# Side-chain replacements at the interface between a minibinder and YafP

The target was the putative N-acetyltransferase YafP from Roseobacteraceae: MAAGAENAYRYDWAEAADAPALGQVMYAAIHSDPSPYSAAQRQAWLATPPDGSGWRAKLAAQHVAVARSGQAPIGMMTLDDTGYLDLAFIHPDFQGQGHLRHLWAMISEKARTLGCRDITTHASLSAQAPFTALGFKLIRHEEVEKDGQFLKRAEMRFVL

The starting design was a 63-residue minibinder: MDFEEAFEEALRQAGGRFGPFSPAEARRIIRRLRKYFKSQGREYTREEAVEILIDMFELLEMS

In silico complex, binder last:
């Protein structure tokens, strides 16, 4: 139970100290292969692992559900008080193992407690199939320009 | 700290706009920062608030 559970998976809410490791998870996920985005698009999306004051503020201002392998954060999903799902990333080495569903259970319960009627997000090309599997519906396809790159994404919505 | 003054200063330092953010995206970011500052239980200098604003607008809203 205690000492032998270092590589057990856990799901809990973030603490301030998690911010650098979560930035590394986001960076790793965005820059992993295979990807529907080019290397230049991924660079424009996120050039370096975030770890500055804005990153810490972004996390502190939201409900941040964390997946952990032992003590190490390996995934996150975030929700603000209005029902906007801001971030959803699983470290590439841990994808396809059900972590996203565990984080979704925490986030959807939080949204219900907050009184949200729905949850909306802007899903990358990579995230659209996972969000569809969770029960999100496509609202619209769109494209955003950043640093001379054009990145396709979709607005998606889950009705609580 | 005066949040509106910090926001206007951050906008000036960013060259008059915060990159490619739509109005809805910008409103969400600003709302989160107001919540963050209120929740911290301390006063921030204008310089600290401006830095946080600029850094926050570097992150694209895409999951």
């Amino acid at each position: 139970m205690a000492a032998g559970a270092e590589n057990a998976y856990r799901y809990d809410w973030a603490e301030a100290a998690d911010a650098p490791a979560l930035g590394q998870v986001m960076y790793a996920a965005i820059h992993s292969d295979p990807s529907p985005y080019s290397a230049a698009q991924r660079q424009a999306w996120l050039a370096t692992p975030p770890d500055g004051s804005g990153w810490r503020a972004k996390l502190a201002a939201q409900h941040v559900a964390v997946a952990r392998s032992g003590q190490a954060p390996i995934g996150m999903m975030t929700l603000d008080d209005t029902g906007y799902l801001d971030l959803a990333f699983i470290h590439p080495d841990f994808q396809g193992q059900g972590h996203l569903r565990h984080l979704w259970a925490m986030i959807s319960e939080k949204a219900r407690t907050l009184g949200c009627r729905d949850i909306t997000t802007h899903a990358s090309l990579s995230a659209q199939a996972p969000f569809t599997a969770l029960g999100f519906k496509l609202i619209r396809h769109e494209e955003v320009e950043k640093d001379g790159q054009f990145l396709k994404r979709a607005e998606m919505r889950f009705v609580l | 700290m005066d949040f509106e003054e910090a926001f206007e200063e951050a906008l000036r330092q960013a060259g008059g706009r915060f990159g490619p953010f739509s109005p809805a995206e910008a409103r969400r970011i600003i709302r989160r920062l107001r919540k963050y500052f209120k929740s911290q239980g301390r006063e921030y200098t204008r310089e600290e608030a401006v830095e946080i604003l600029i850094d926050m607008f570097e992150l694209l809203e895409m999951s």

In the starting complex, binder helix 2 lay against a target surface that included Ala57, Lys58, Tyr84 and the acidic residues Asp80, Asp81 and Asp86. Binder helix 3 met target Ser53 and Gly54, and the binder's C-terminal tail, residues 59 to 63, reached in among target Trp45, His122, Phe131 and Arg153. A binder loop preceding helix 2 touched target Glu145.

All structures and binding outcomes were predictions, with no laboratory measurement behind them. Each mutant carried replacements in the binder and was compared with its parent, the best design up to that point.

## Helix 3 and the C-terminal tail

The replacement p.Glu51Leu greatly reduced predicted binding. In the parent, this helix 3 glutamate only grazed target Ser53, and the mutant could not be placed reliably on the target. So marginal a contact did not explain the size of the loss.

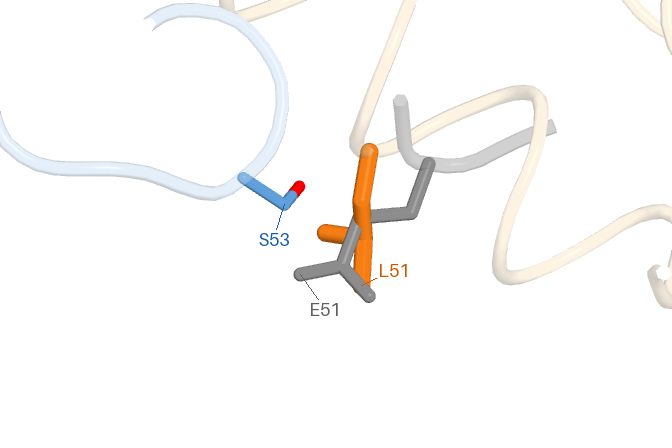
The p.Glu51Leu mutant laid onto the parent's pose near target Ser53, with the old side chain gray, the new one orange and the target residue blue. These views use one predicted model apiece and draw its polar contacts as dashes; some don't hold up in repeat predictions, and the text doesn't count them.

With p.Glu61Arg, the modelled interaction became stronger, and this mutant became the parent. The tail glutamate had rested against target Tyr84, close to the negative charge of Asp86. Arginine gave up that packing but kept the backbone hydrogen bond to target Arg153, while binder Arg17 gained a salt bridge and a backbone hydrogen bond with target Asp147. Relief of charge repulsion and the new loop contacts probably both contributed.

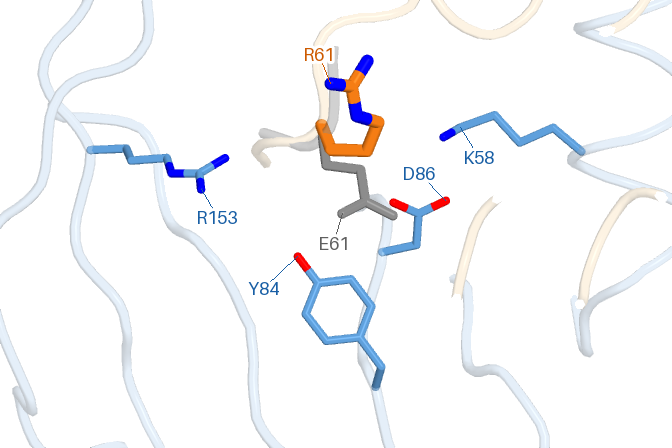
The p.Glu61Arg replacement with target Lys58, Tyr84, Asp86 and Arg153.

The p.Leu60Trp mutant scored far below the parent. Leucine had packed against target Trp45, whereas the mutant had no dependable binding pose. The much larger indole ring may not have fitted the space around this part of the tail.

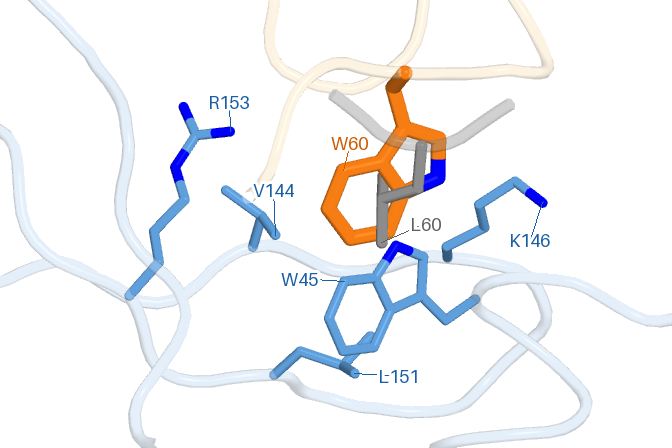
The p.Leu60Trp replacement with target Trp45, Val144, Lys146, Leu151 and Arg153.

At the C terminus, p.Ser63Glu made the design much less likely to bind, by the model. Serine had sat against target Ala88 and Phe131, its backbone hydrogen-bonded to His122 and Ser124. Glutamate lost these contacts and lay against target Asp86 and Leu87 instead. Placing a carboxylate beside Asp86 plausibly disturbed the anchoring of the chain end.

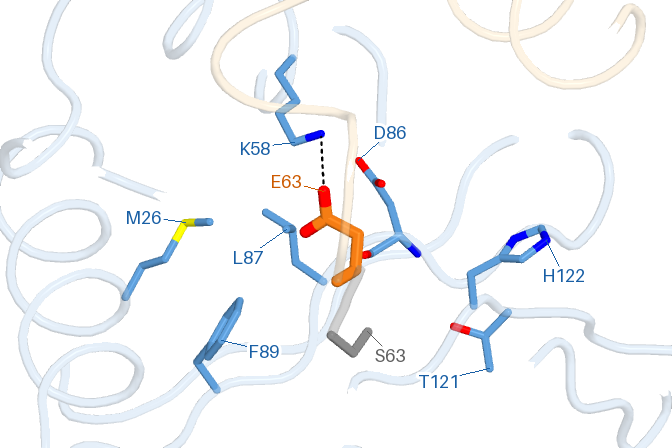
The p.Ser63Glu replacement with target residues including Asp86, Leu87 and His122.

## Helix 2, its preceding loop and the tail

Predicted binding was improved by p.Arg32Tyr, which was carried forward. On helix 2, arginine had formed a salt bridge with target Asp86 but also sat near the positive Lys58. Tyrosine packed against target Ala61, Gln62 and Asp80 and hydrogen-bonded to Asp80, and binder Tyr36 gained contact with target Arg56. A neutral ring bearing a hydrogen-bond donor appeared to suit this patch of mixed charge better than a cation did.

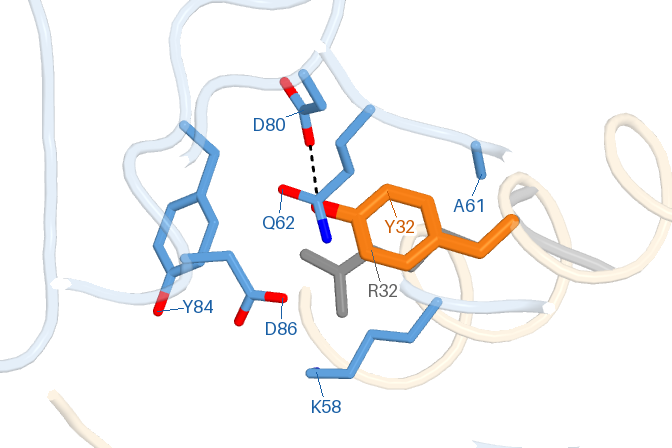
The p.Arg32Tyr replacement with target Lys58, Ala61, Gln62, Asp80, Tyr84 and Asp86.

The loop replacement p.Arg17Val weakened the modelled interaction. Arginine had held target Asp147 through both a salt bridge and a backbone hydrogen bond, while valine made no lasting contact. The backbone bond between binder Gly19 and target Glu145 also disappeared, suggesting that the arginine helped keep the whole loop against the target.

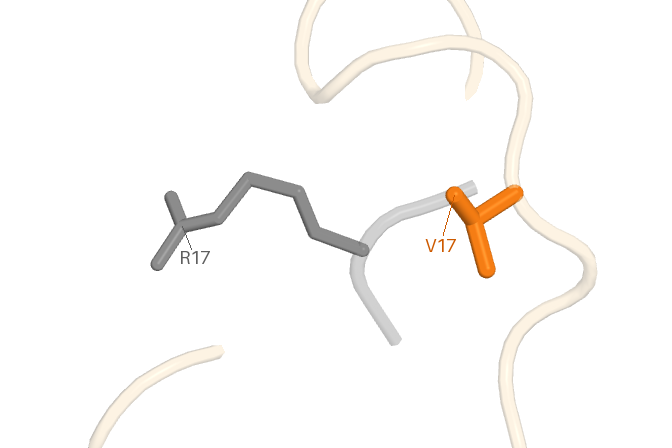
The p.Arg17Val replacement, with the parent laid onto the new pose and no target residue near enough to draw.

A mutant combining p.Lys35Met, p.Ile52Trp and p.Arg61Leu scored far below the parent. Met35 still touched target Ala61 but lacked lysine's hydrogen bond to that residue's backbone and its salt bridge with Asp81. Trp52 met target Ser53 as isoleucine had, and Leu61 added packing against target Trp45 and Lys146. Binder Asp55 also lost its hydrogen bond to target Ser53. The polar losses may have outweighed the added nonpolar contact, although no single replacement could be blamed.

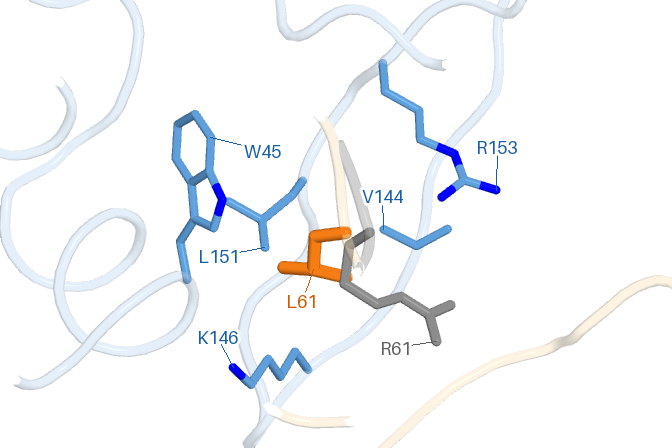
The p.Arg61Leu replacement with target Trp45, Val144, Lys146, Leu151 and Arg153.

Together, p.Arg31Leu, p.Ile52Thr and p.Ser63Asn left predicted binding essentially unchanged, and the parent was retained. Leu31 gave up a salt bridge with target Asp80, whereas Thr52 added a hydrogen bond to target Ser53. Asn63 kept backbone bonds to target His122 and Ser124, hydrogen-bonded to Thr121 and settled among Leu87, Ala88, Phe89 and Phe131. The effects could have been individually small or could have cancelled.

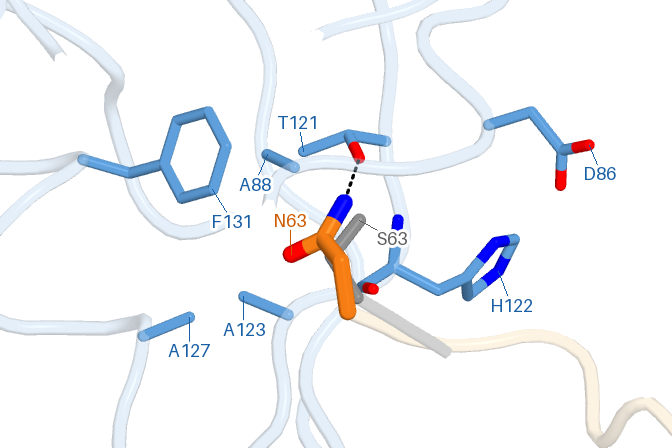
The p.Ser63Asn replacement with target residues including Ala88, Thr121, His122 and Phe131.

The combination of p.Tyr32Trp, p.Leu60Pro and p.Ser63Ala was more likely to bind, by the model, and became the parent. Trp32 preserved tyrosine's contacts, including the hydrogen bond to target Asp80, and extended to Lys58, Tyr84 and Asp86. Leu60 had made no persistent contact in the outgoing parent, but Pro60 nestled against target Met26, Trp45 and Leu46, with a backbone hydrogen bond to Lys58. Ala63 touched target Leu87 and Phe131 and kept the backbone pairing with His122 and Ser124. Broader aromatic packing and a stiffer tail were plausible causes, but their contributions were not separated.

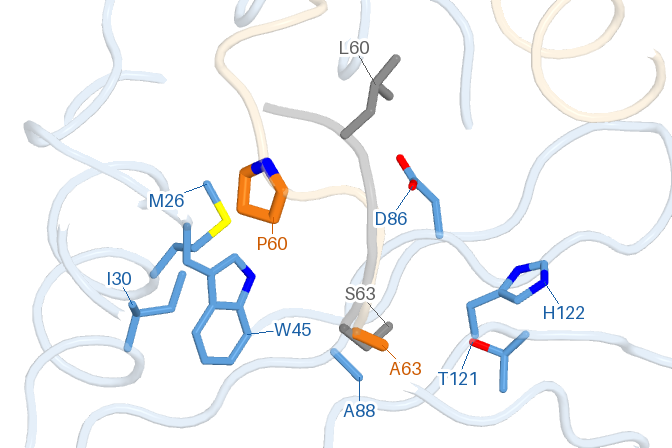
The p.Ser63Ala and p.Leu60Pro replacements with target residues including Met26, Trp45, Ala88 and His122.

On its own, p.Arg31Leu scored level with the parent and was not kept. Arginine had leaned on target Thr82, which leucine scarcely reached, so this contact seemed to matter little.

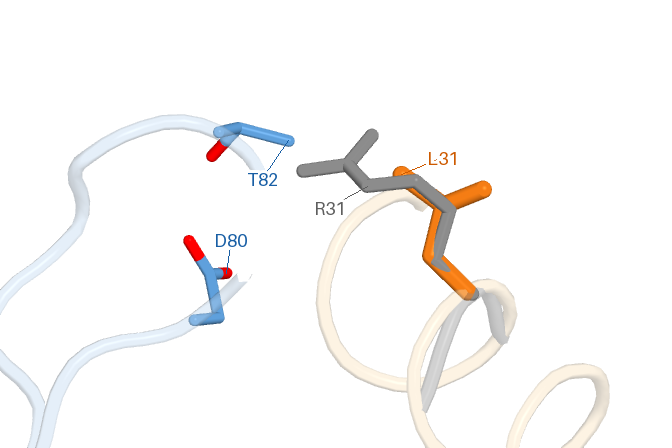
The p.Arg31Leu replacement with target Asp80 and Thr82.

## The target surface around Trp45 and Val144

Predicted binding was reduced by p.Pro60Arg. Proline's packing against target Met26, Trp45 and Leu46 and its backbone bond to Lys58 gave way to a contact with Val144. Binder Arg61 and Met62 also lost their contacts with target Val144 and Tyr37, respectively. A long, charged side chain was probably a poor match for the nonpolar recess that proline had occupied.

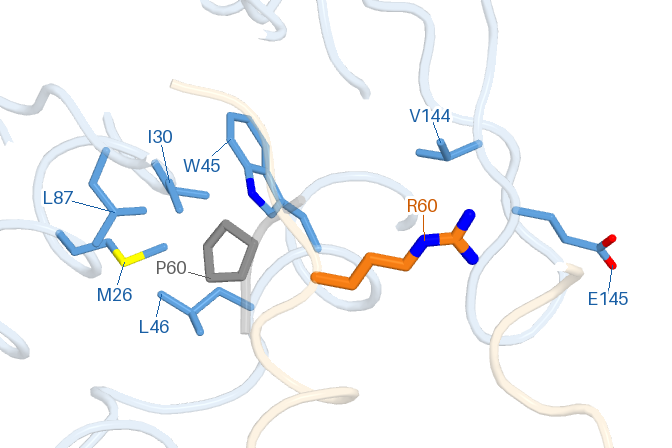
The p.Pro60Arg replacement with target residues including Met26, Trp45, Leu46 and Val144.

At the end of helix 3, p.Glu58Leu made no appreciable difference to the modelled interaction and was not carried forward. Leucine kept the backbone hydrogen bond to target Lys146 while removing both a salt bridge with that lysine and a like-charge approach to Asp147. The lost attraction and the lost repulsion may have offset each other.

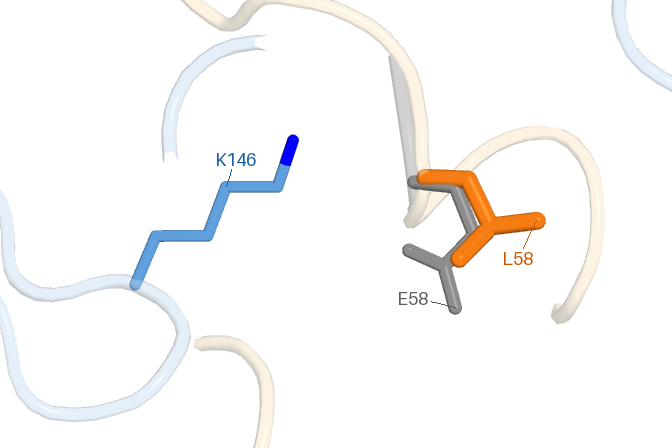
The p.Glu58Leu replacement with target Lys146.

By the model, the p.Met62Ile mutant was about as likely to bind as the parent, so methionine stayed. Both side chains lay against target Trp45, Ser124, Leu151 and Arg153, and isoleucine exchanged Tyr37 and His122 for Ala123 and Val144. The pocket apparently accepted either hydrophobic shape.

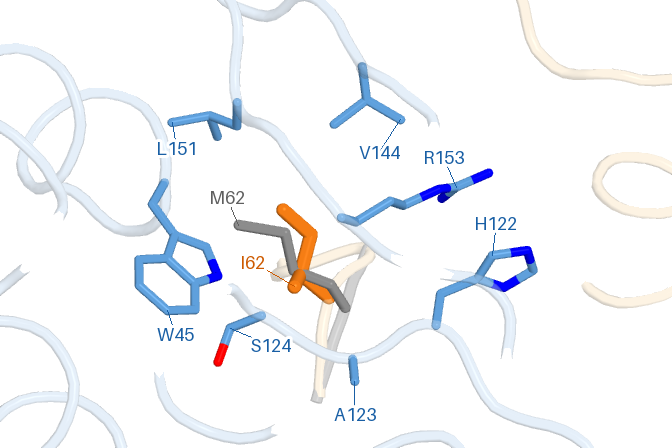
The p.Met62Ile replacement with target residues including Trp45, Ser124, Leu151 and Arg153.

Predicted binding was unchanged by p.Gly19Ser, and the parent again stood. Serine preserved glycine's backbone pairing with target Glu145, added a hydrogen bond to that backbone and touched Val144 and Glu145. These additions brought no evident benefit, a reminder that extra contacts need not improve a design.

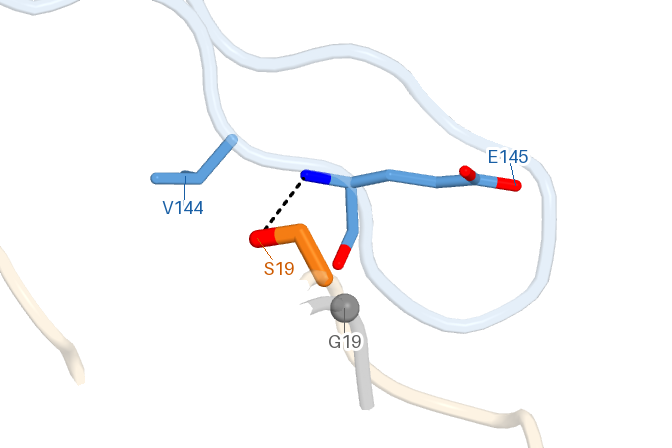
The p.Gly19Ser replacement with target Val144 and Glu145.

## The face of helix 2 and its flanking contacts

The modelled interaction became much weaker with p.Arg17Met, p.Arg28Glu and p.Lys35Tyr together. In the parent, Arg17 and Lys35 had formed salt bridges with target Asp147 and Asp81, respectively, and Arg28 had rested on target Tyr84. The mutant adopted a different pose, in which Met17 had no stable partner, Glu28 brushed target Ser35 and Pro36, and Tyr35 met target Pro34. Removing positive charge opposite acidic parts of the target may have undermined the original arrangement.

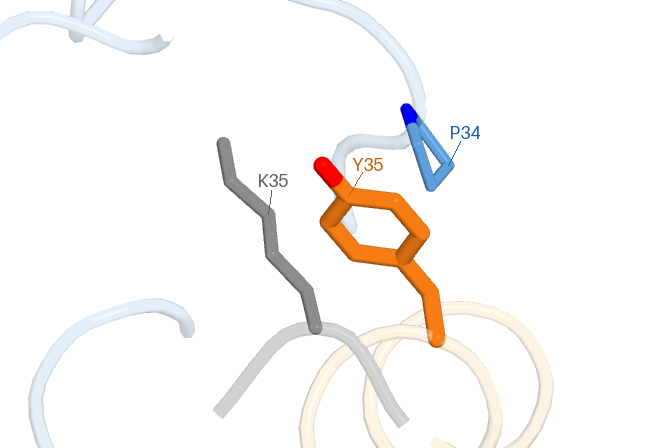
The p.Lys35Tyr replacement with target Pro34, the parent laid onto the new pose.

Combining p.Arg28Asp, p.Trp32Met and p.Glu58Ile sharply reduced predicted binding. Asp28 no longer reached target Tyr84, and Met32 retained only target Ala61 from tryptophan's broad footprint. Ile58 kept the backbone bond to target Lys146, while binder Pro60 slipped away from target Met26 and Leu46. Because leucine had been tolerated at position 58, the helix 2 replacements were the likelier cause, though neither was tested alone.

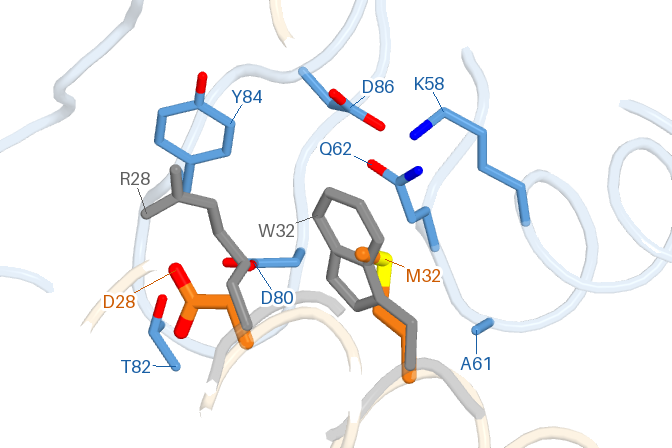
The p.Trp32Met and p.Arg28Asp replacements with target residues including Ala61, Asp80, Tyr84 and Asp86.

The mutant carrying p.Arg17Gln, p.Tyr36His and p.Glu58Tyr was far less likely to bind, by the model. The parent's Arg17 and Glu58 had formed salt bridges with target Asp147 and Lys146, and its Tyr36 had covered target Ala57 and Ala60. No trustworthy pose emerged for the mutant, so the loss could not be traced to particular new contacts.

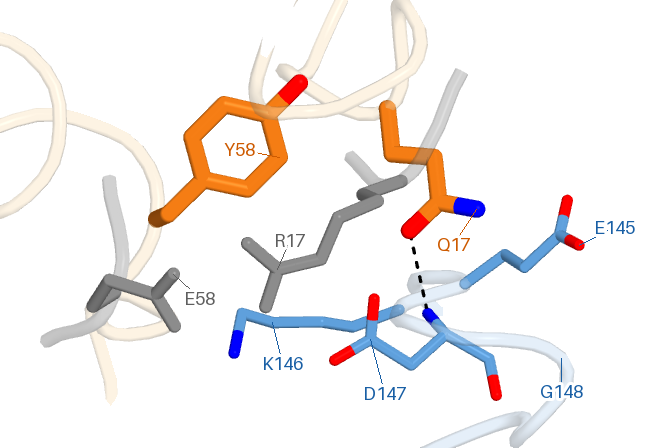
The p.Glu58Tyr and p.Arg17Gln replacements with target Glu145, Lys146, Asp147 and Gly148.

With p.Arg28Met, p.Tyr36Leu and p.Ala63Ser, the design scored far below the parent. The binder shifted to another pose, with Met28 against target Tyr37 and Ser38 instead of Tyr84, and Leu36 just reaching target Ala129 instead of Ala57 and Ala60. Ser63 retained none of alanine's anchoring contacts. Since serine had held the tail in place in earlier parents, the replacements at positions 28 and 36 seemed more likely to be responsible.

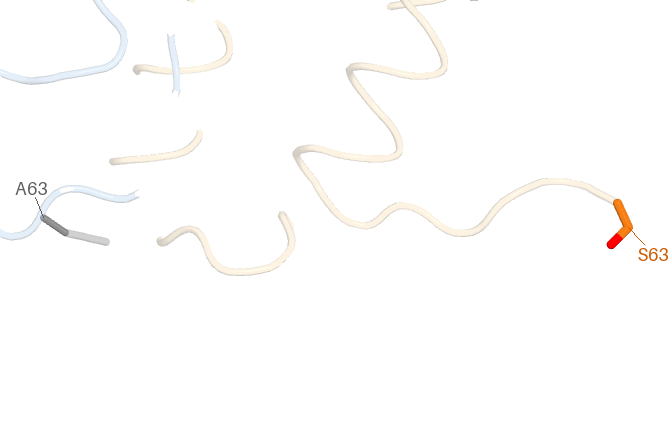
The p.Ala63Ser replacement, with the parent laid onto the new pose and no target residue near enough to draw.

## The interface as a whole

The best design carried p.Arg32Trp, p.Leu60Pro, p.Glu61Arg and p.Ser63Ala relative to the start. Its predicted binding was greatly improved, and its interface was modelled with confidence.

Its sequence was: MDFEEAFEEALRQAGGRFGPFSPAEARRIIRWLRKYFKSQGREYTREEAVEILIDMFELPRMA

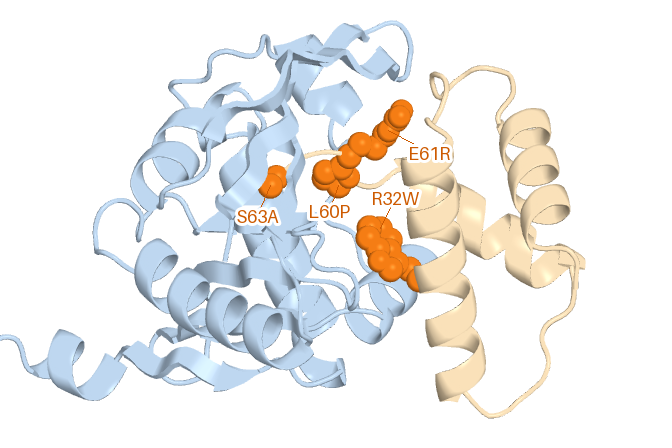
The whole final complex, with the target pale blue, the binder pale orange and the side chains that differ from the start as orange spheres.

On helix 2, the predictions favored an aromatic hydrogen-bond donor at binder position 32, facing target Ala61, Gln62 and Asp80. Around it, the best design retained Arg28 against target Tyr84, Lys35 paired with target Asp81, and Tyr36 over target Ala57 and Ala60. Every mutant that altered these flanking residues scored far lower, although they were changed only in combinations. In the preceding loop, the predictions favored Arg17 for its pairing with target Asp147.

In the tail, they favored a compact proline at position 60, arginine over glutamate at 61, and a hydrophobic methionine or isoleucine at 62. Position 63 suited a small, uncharged residue whose backbone could pair with target His122 and Ser124. Binder positions 19, 31 and 58 tolerated the single replacements tried. By the model, the things to avoid were bulky or charged side chains at position 60, acidic tail residues near target Asp86, loss of the binder's salt bridges to target Asp81 and Asp147, and, for reasons the contacts did not reveal, leucine in place of binder Glu51.